Designing a helical minibinder against a bacterial chemotaxis protein

The target is a methyl-accepting chemotaxis protein from Aeromonas caviae, possibly just one domain of it.

Target sequence: MATMIEAIRNGTMQAVESMVQGTVMVNEGMELVRNTGNSMATIHGSTDNVLAAIDGISTSLREQSYANNEVAKSVENIAQMSERNYAAIRDVVSSVDQIQMLSEALRQSAARFRIR

Starting binder sequence: SKEEMIKALKGLEKALKVLAKINDKVEDNVDENKKDVKKIKKAGGDPKIVKELQDLVEDNAKGNKEARKRVKALLKAVEKQIKELES

Folding the sequences together gives this model.
């Protein structure tokens, strides 16, 4: 159980790190697009359509960054809740073990009364 | 005394009912996690990540089901002991 939980925790951490890395890459892409747009703004002629397209790309990349962050938060929440569930299950099993021991002790006491 | 044994067994019965409520809460959490994993999958989540989350949630479900079986079995045994001592 503990080795399996550790393996699951490591897999979950890798998933979160991958989503965070994806967010970083989106942010860096947005800056590169903005710098490209500024460079193209120095080009004379009919460049307004190109600048509008670059601005649309930057907006789309920022919205994708928000979506990636929400997925990463959801993955982390699932992992944390699963860890709490595992702890609760372990506590139930431990409590059942203790209650079973107490019940058996009471049964043996009852048997001694019937013998004597 | 017989009365002290009955009181102790009723205490154990109460504890087991609390454990059953914990089983219920874990089951609710598992159901919510299953829904959230489905949302991640529909949003285009990485299949490897989705699979790992599904396995994690399924392990919780299996563990809770087994723990609930033990709680129920012991509760029945304790209730039988109480009835026999009260008769």
């Amino acid at each position: 159980m503990a080795t399996m939980i550790e393996a699951i925790r490591n897999g979950t951490m890798q998933a979160v790190e991958s989503m965070v890395q994806g967010t970083v890459m989106v942010n860096e892409g947005m800056e590169l697009v903005r710098n490209t747009g500024n460079s193209m703004a120095t080009i004379h002629g009919s460049t307004d359509n190109v600048l509008a397209a670059i601005d649309g790309i930057s907006t789309s990349l920022r919205e994708q960054s928000y979506a990636n962050n929400e997925v990463a938060k959801s993955v982390e929440n699932i992992a944390q809740m699963s860890e709490r569930n595992y702890a609760a299950i372990r506590d139930v099993v431990s409590s059942v073990d203790q209650i079973q021991m107490l019940s058996e002790a009471l049964r043996q006491s009852a048997a001694r009364f019937r013998i004597r | 005394s017989k009365e002290e044994m009955i009181k102790a067994l009723k205490g154990l019965e109460k504890a087991l009912k609390v454990l059953a409520k914990i089983n219920d809460k874990v089951e609710d959490n598992v159901d919510e996690n299953k829904k959230d994993v489905k949302k991640i999958k529909k949003a285009g989540g990485d299949p490897k990540i989705v699979k790992e989350l599904q396995d994690l949630v399924e392990d919780n479900a299996k563990g809770n089901k087994e723990a609930r079986k033990r709680v129920k079995a012991l509760l029945k045994a304790v209730e039988k002991q109480i009835k026999e001592l009260e008769s």

The site is a long helical surface running roughly from the target's Ser74 to Phe113, with hydrophobic side chains interspersed among polar ones. The binder, 87 residues long, lays two helices along it. Every structure and outcome here is computed, and none is measured. All replacements are in the binder, and each variant is made from, and compared with, the best design so far.

We begin with alanine 15 to leucine, and predicted binding is about the same. Either side chain only grazes the target's Ile99, so the extra bulk finds little to hold. The starting design stays.

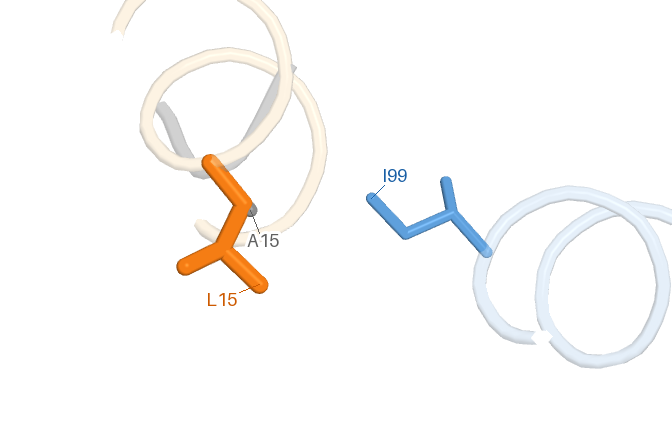
Alanine 15 to leucine beside the target's Ile99, with the old side chain gray, the new one orange and target residues blue. These views use one predicted model apiece and draw its polar contacts as dashes; some don't hold up in repeat predictions, and the text doesn't count them.

Next come isoleucine 40 to histidine, isoleucine 49 to glycine and valine 57 to isoleucine, and the variant ranks worse. Its position on the target is uncertain. Both original isoleucines cover the target's Val75, which a polar ring and a glycine would plausibly leave exposed.

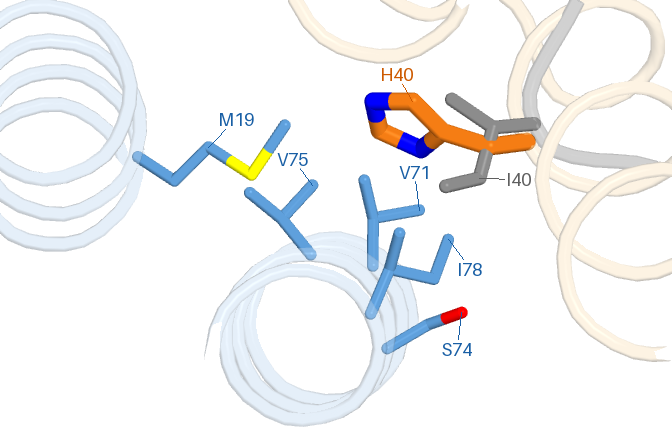
Isoleucine 40 to histidine, overlaid on the earlier pose, near the target's Ser74, Val75 and Ile78.

Asparagine 33 to threonine, asparagine 64 to isoleucine and leucine 74 to histidine bring a large predicted loss. No reliable arrangement emerges. The original residues meet the target's Ile78 and Met81, Ile89, and Ile99 and Gln100, respectively. Histidine may suit Ile99 poorly, but we cannot separate the three effects.

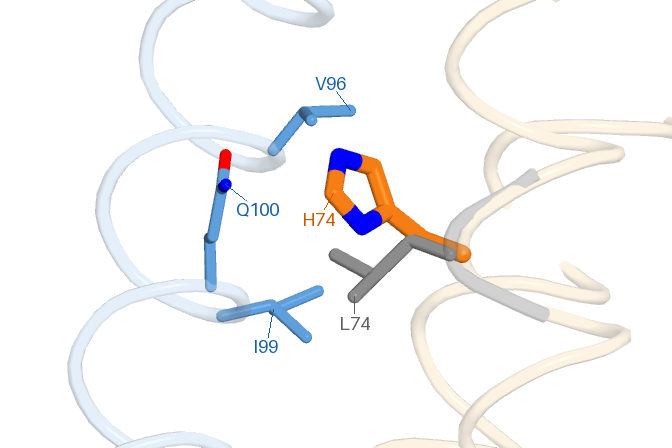
Leucine 74 to histidine, overlaid on the earlier pose, with the target's Val96, Ile99 and Gln100.

Leucine 16 to lysine, on its own, is predicted to bind far worse. The leucine rests against the target's Ile99, and with lysine the binder cannot be placed with confidence. The likely cause is a charge forced into a hydrophobic contact, where it gives up water without gaining a partner.

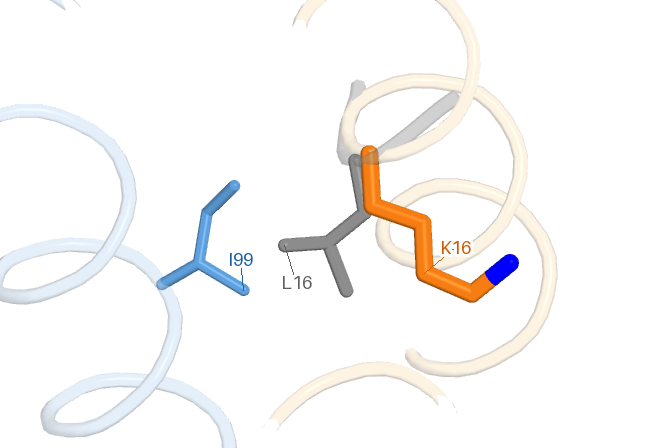
Leucine 16 to lysine beside the target's Ile99.

With alanine 8 to valine, asparagine 33 to methionine and asparagine 60 to leucine, predicted binding is much weaker. The binding mode becomes uncertain. The binder's Asn60 hydrogen-bonds to the target's Ser82 and Asn85, which a leucine side chain cannot do. Valine might also crowd the target's Leu106.

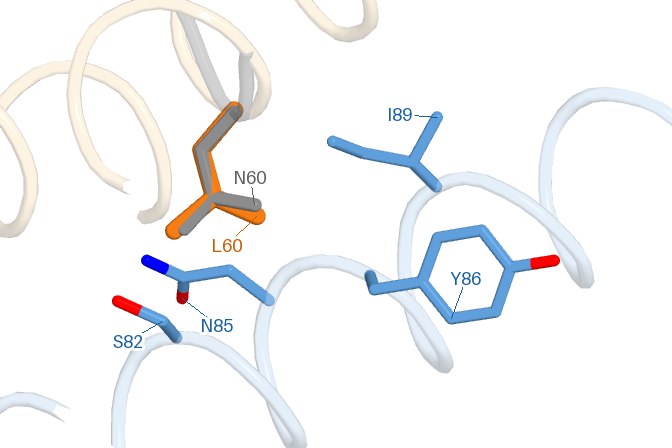
Asparagine 60 to leucine, overlaid on the earlier pose, near the target's Ser82, Asn85 and Ile89.

Methionine 5 to isoleucine, alanine 15 to leucine and glutamine 81 to methionine give a large predicted gain. This becomes the best design so far, and all three carry forward. Ile5 keeps the methionine's contacts with the target's Ser109, Ala110 and Phe113 and adds Leu106. The binder's Met81 still lies against the target's Arg107, although hydrogen bonds are lost from this position to Ser103 and from binder Asn60 to Ser82. Since Leu15 made no difference alone, better hydrophobic packing at 5 or 81 is a reasonable explanation, but neither is isolated.

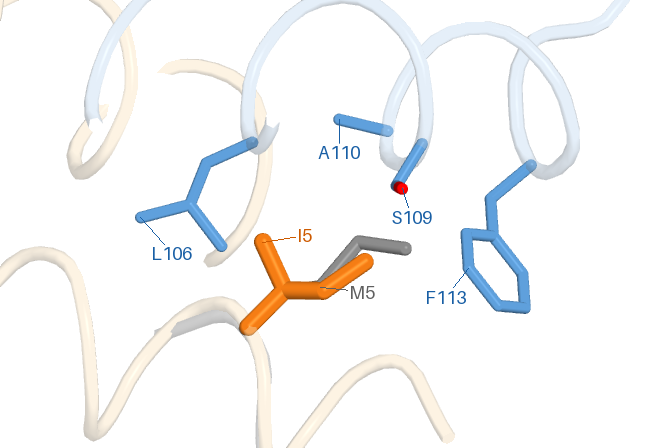
Methionine 5 to isoleucine among the target's Leu106, Ser109, Ala110 and Phe113.

Serine 1 to isoleucine, arginine 70 to asparagine and glutamate 84 to tyrosine are predicted to destabilize the complex greatly. The model finds no dependable placement. Positions 1 and 84 are peripheral, whereas Arg70 lies across the target's Val96, forms a salt bridge with Asp97 and hydrogen-bonds to Gln100. Short, neutral asparagine is unlikely to do all that.

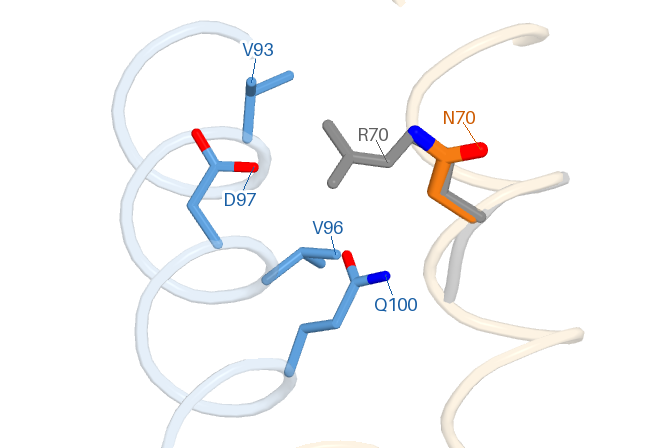
Arginine 70 to asparagine, overlaid on the earlier pose, with the target's Val96, Asp97 and Gln100.

The variant with alanine 8 to proline, leucine 12 to valine and leucine 16 to methionine ranks far worse. Its docking is unresolved. Proline tends to break a helix, here just where the binder meets the target's Leu106, and valine may be too short to span Ile99, Leu102 and Ser103 as Leu12 does.

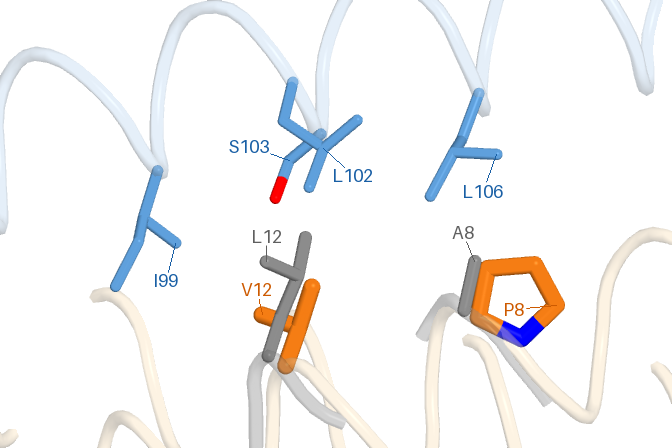
Leucine 12 to valine and alanine 8 to proline near the target's Ile99, Leu102, Ser103 and Leu106.

Glutamate 84 to valine is predicted to bind worse. Both residues merely brush the target's Arg114, so the contacts do not explain it. Losing a long-range charge attraction, or valine's poorer fit to a helix, might contribute.

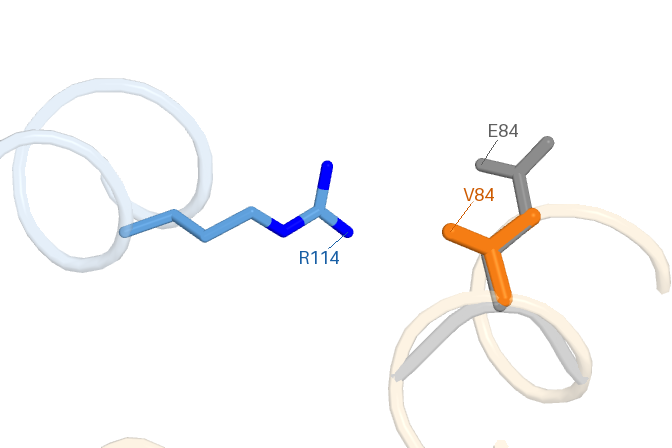
Glutamate 84 to valine near the target's Arg114, with the old binder overlaid on the new pose.

For leucine 19 to aspartate, predicted binding is stronger. The leucine touches the target's Val92 and Ser95; the aspartate keeps the Val92 contact and hydrogen-bonds to Ser95. A carboxylate is a good partner for a serine hydroxyl, which probably accounts for the gain. Asp19 joins the best design so far.

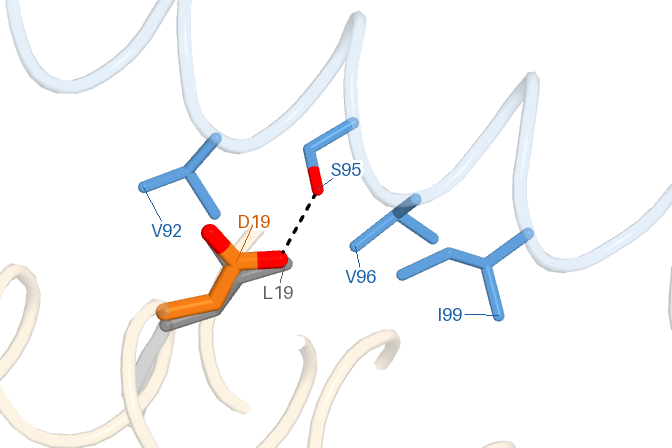
Leucine 19 to aspartate with the target's Val92, Ser95, Val96 and Ile99.

Then we have isoleucine 5 to leucine, aspartate 19 to leucine and asparagine 33 to aspartate, a large predicted loss. Reverting position 19 removes the hydrogen bond to the target's Ser95, and binder Leu15 loses its hold on Ile99. Positions 5 and 33 keep their partners, though Asp33 puts a charge against the target's nonpolar Ile78 and Met81, which may add to the cost.

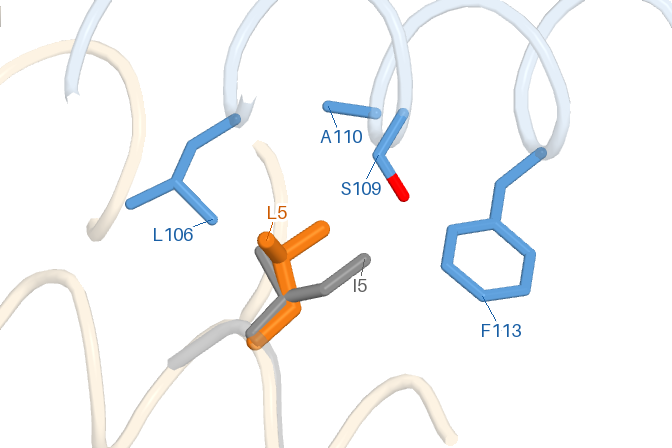
Isoleucine 5 to leucine at the target's Leu106, Ser109, Ala110 and Phe113, with the old binder overlaid on the new pose.

Isoleucine 5 to methionine, leucine 16 to isoleucine and valine 37 to tryptophan rank worse together. Met5 trades the target's Leu106 and Phe113 for Ile115, and Trp37 scarcely reaches Ile78. Ile16 still meets the target's Ile99, but binder residues 8, 12 and 15 all lose contacts. A new hydrogen bond from binder Asp36 to the target's Asn77 apparently does not compensate.

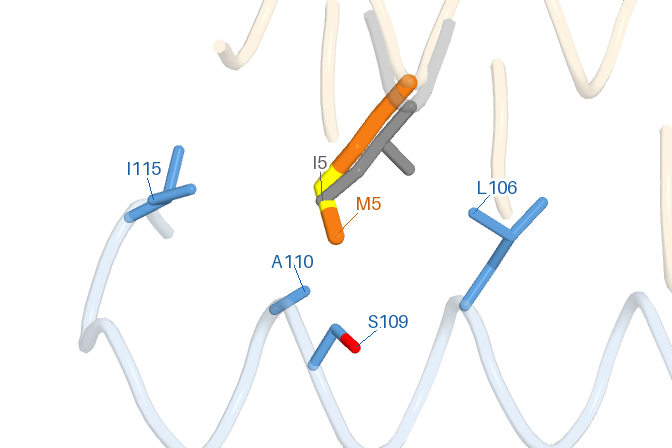
Isoleucine 5 to methionine near the target's Leu106, Ser109, Ala110 and Ile115, with the old binder overlaid on the new pose.

After leucine 12 to methionine, asparagine 33 to valine and valine 71 to phenylalanine, predicted binding is far weaker. There is no trustworthy geometry to inspect. Two established contact positions change, and a large ring replaces a valine that only skims the target's Val92 and Val96. Crowding is possible, but the cause remains open.

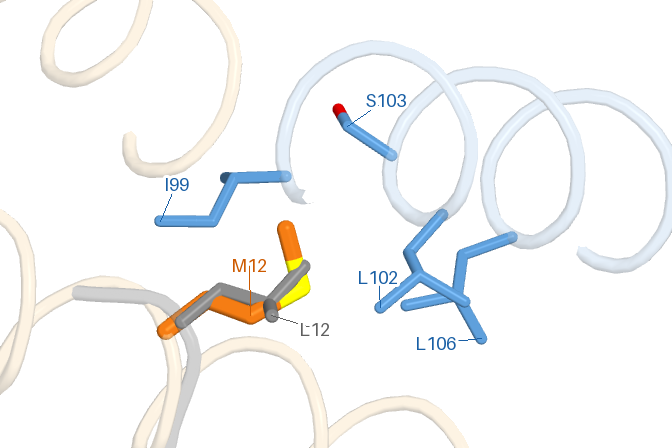
Leucine 12 to methionine, overlaid on the earlier pose, with the target's Ile99, Leu102, Ser103 and Leu106.

Lysine 2 to serine, isoleucine 5 to leucine and arginine 70 to glycine are predicted to destabilize the complex severely. The binder shifts. Ser2 has no lasting partner, Leu5 retains only the target's Leu106, and Gly70 cannot reproduce the arginine's bonds to Asp97 and Gln100. Together with the earlier variant carrying Asn70, this suggests that the arginine helps hold the binder in register, although it never changes alone.

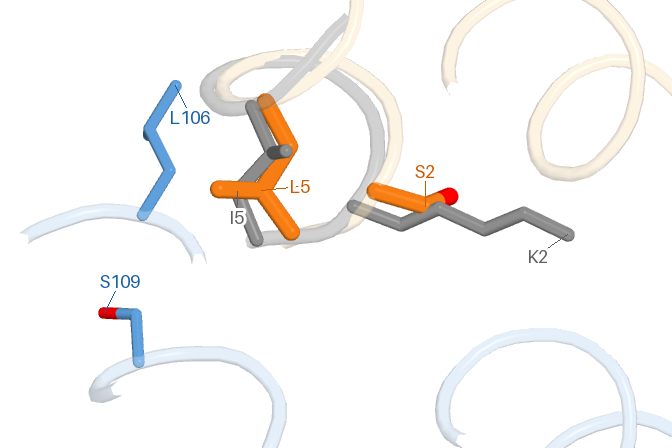
Isoleucine 5 to leucine and lysine 2 to serine near the target's Leu106 and Ser109, with the old binder overlaid on the new pose.

Isoleucine 5 to tryptophan is a predicted loss. The ring still meets the target's Ser109, Ala110 and Phe113, but not Leu106. The binder's Ala8, Leu12 and Leu85 also lose contacts, with Leu106, Ser103 and Ala110 respectively, as though the bulky ring props this end of the interface open.

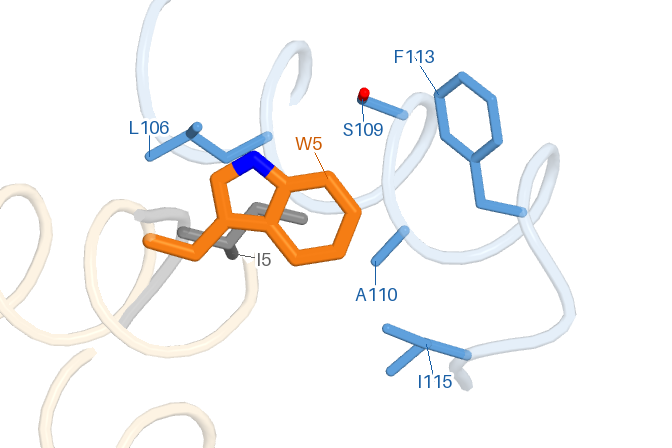
Isoleucine 5 to tryptophan among the target's Leu106, Ser109, Ala110, Phe113 and Ile115.

With lysine 2 to isoleucine, alanine 8 to serine and asparagine 60 to serine, the binder is predicted to bind worse. Ile2 makes fuller contact with the target's Phe113, and Ser8 stays against Leu106. In the best design so far, Asn60 again hydrogen-bonds to both Ser82 and Asn85 of the target. Serine seems too short to keep those bonds, and binder Val37 also slips off Ile78.

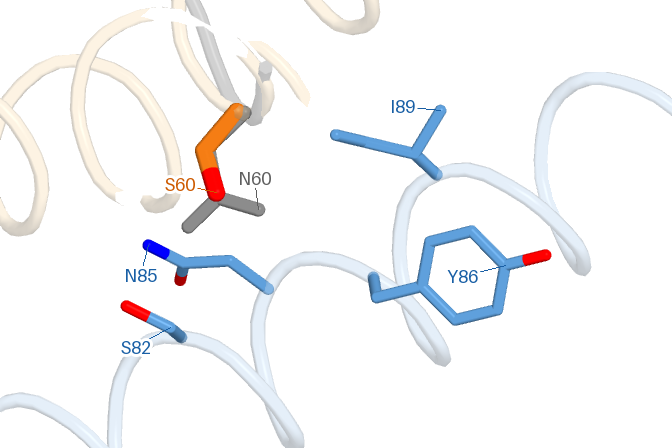
Asparagine 60 to serine near the target's Ser82, Asn85, Tyr86 and Ile89.

Isoleucine 49 to leucine leaves predicted binding essentially unchanged. Both cover the target's Val75, which seems to accept either shape of aliphatic side chain. The isoleucine is kept.

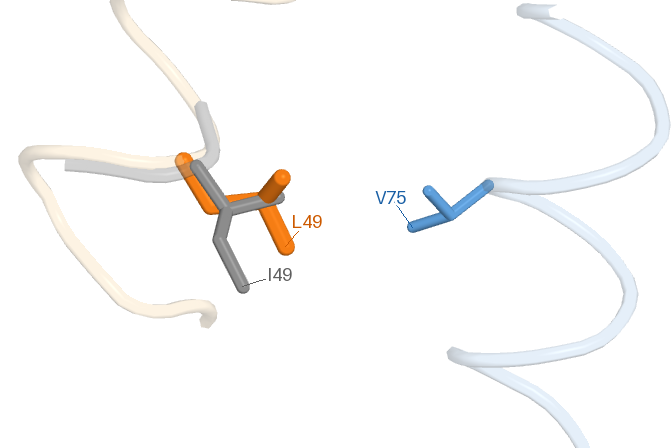
Isoleucine 49 to leucine against the target's Val75.

The variant combining leucine 12 to tryptophan, aspartate 36 to serine and asparagine 64 to isoleucine ranks far worse. Ser36 and Ile64 retain contact with the target's Ile78 and Ile89, and Trp12 even adds Leu106 to its partners. But binder Ala8 loses Leu106, and Ile5 loses Ser109 and Phe113. The large ring may gain its contact by displacing its neighbors.

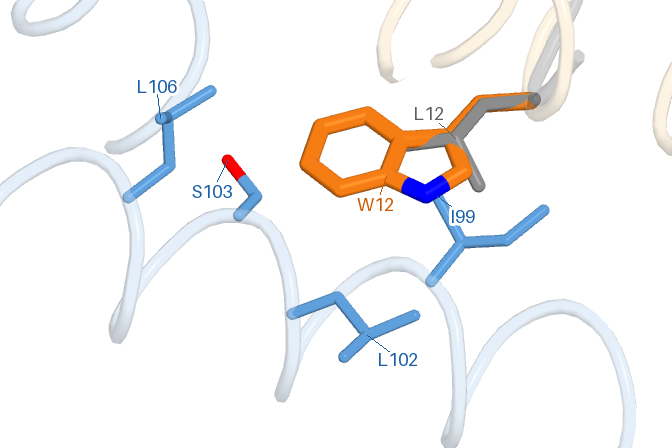
Leucine 12 to tryptophan at the target's Ile99, Leu102, Ser103 and Leu106, with the old binder overlaid on the new pose.

The best design overall carries methionine 5 to isoleucine, alanine 15 to leucine, leucine 19 to aspartate and glutamine 81 to methionine. It is predicted to bind far better than the starting design, with a confidently modelled interface.

Final binder sequence: SKEEIIKALKGLEKLLKVDAKINDKVEDNVDENKKDVKKIKKAGGDPKIVKELQDLVEDNAKGNKEARKRVKALLKAVEKMIKELES

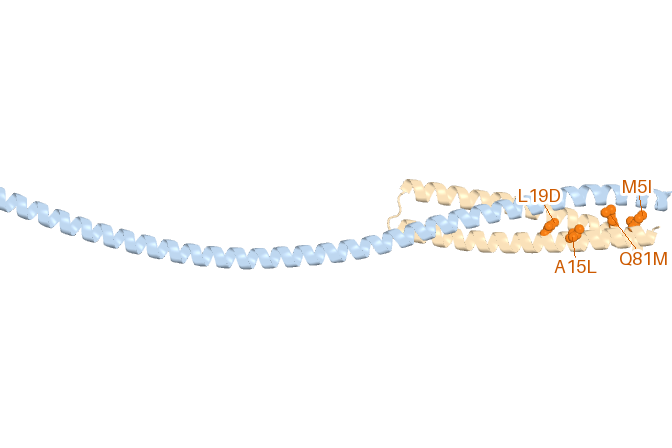
The final complex, with the target pale blue, the binder pale orange and the side chains that differ from the start as orange spheres.

So what does this target want? Along its stretch from Ile99 to Phe113, the predictions favor closely fitting nonpolar side chains: isoleucine at binder position 5, a small alanine at 8, and leucines at 9, 12, 16 and 74. At the other end, the binder's Val37, Ile40, Leu53 and either isoleucine or leucine at 49 cover the target's Val75 and Ile78.

In between, the predictions favor polar partners with the right reach: binder Asp19 for the target's Ser95, Asn60 for Ser82 and Asn85, and Arg70 for Asp97 and Gln100. Only the aspartate is tested alone. They also favor keeping the binder's Glu84, and they argue against lysine at 16 and tryptophan at 5. More tentatively, because these changes come in groups, they disfavor tryptophan at 12, proline in the first helix, and replacing Asn33, Asn60 or Arg70.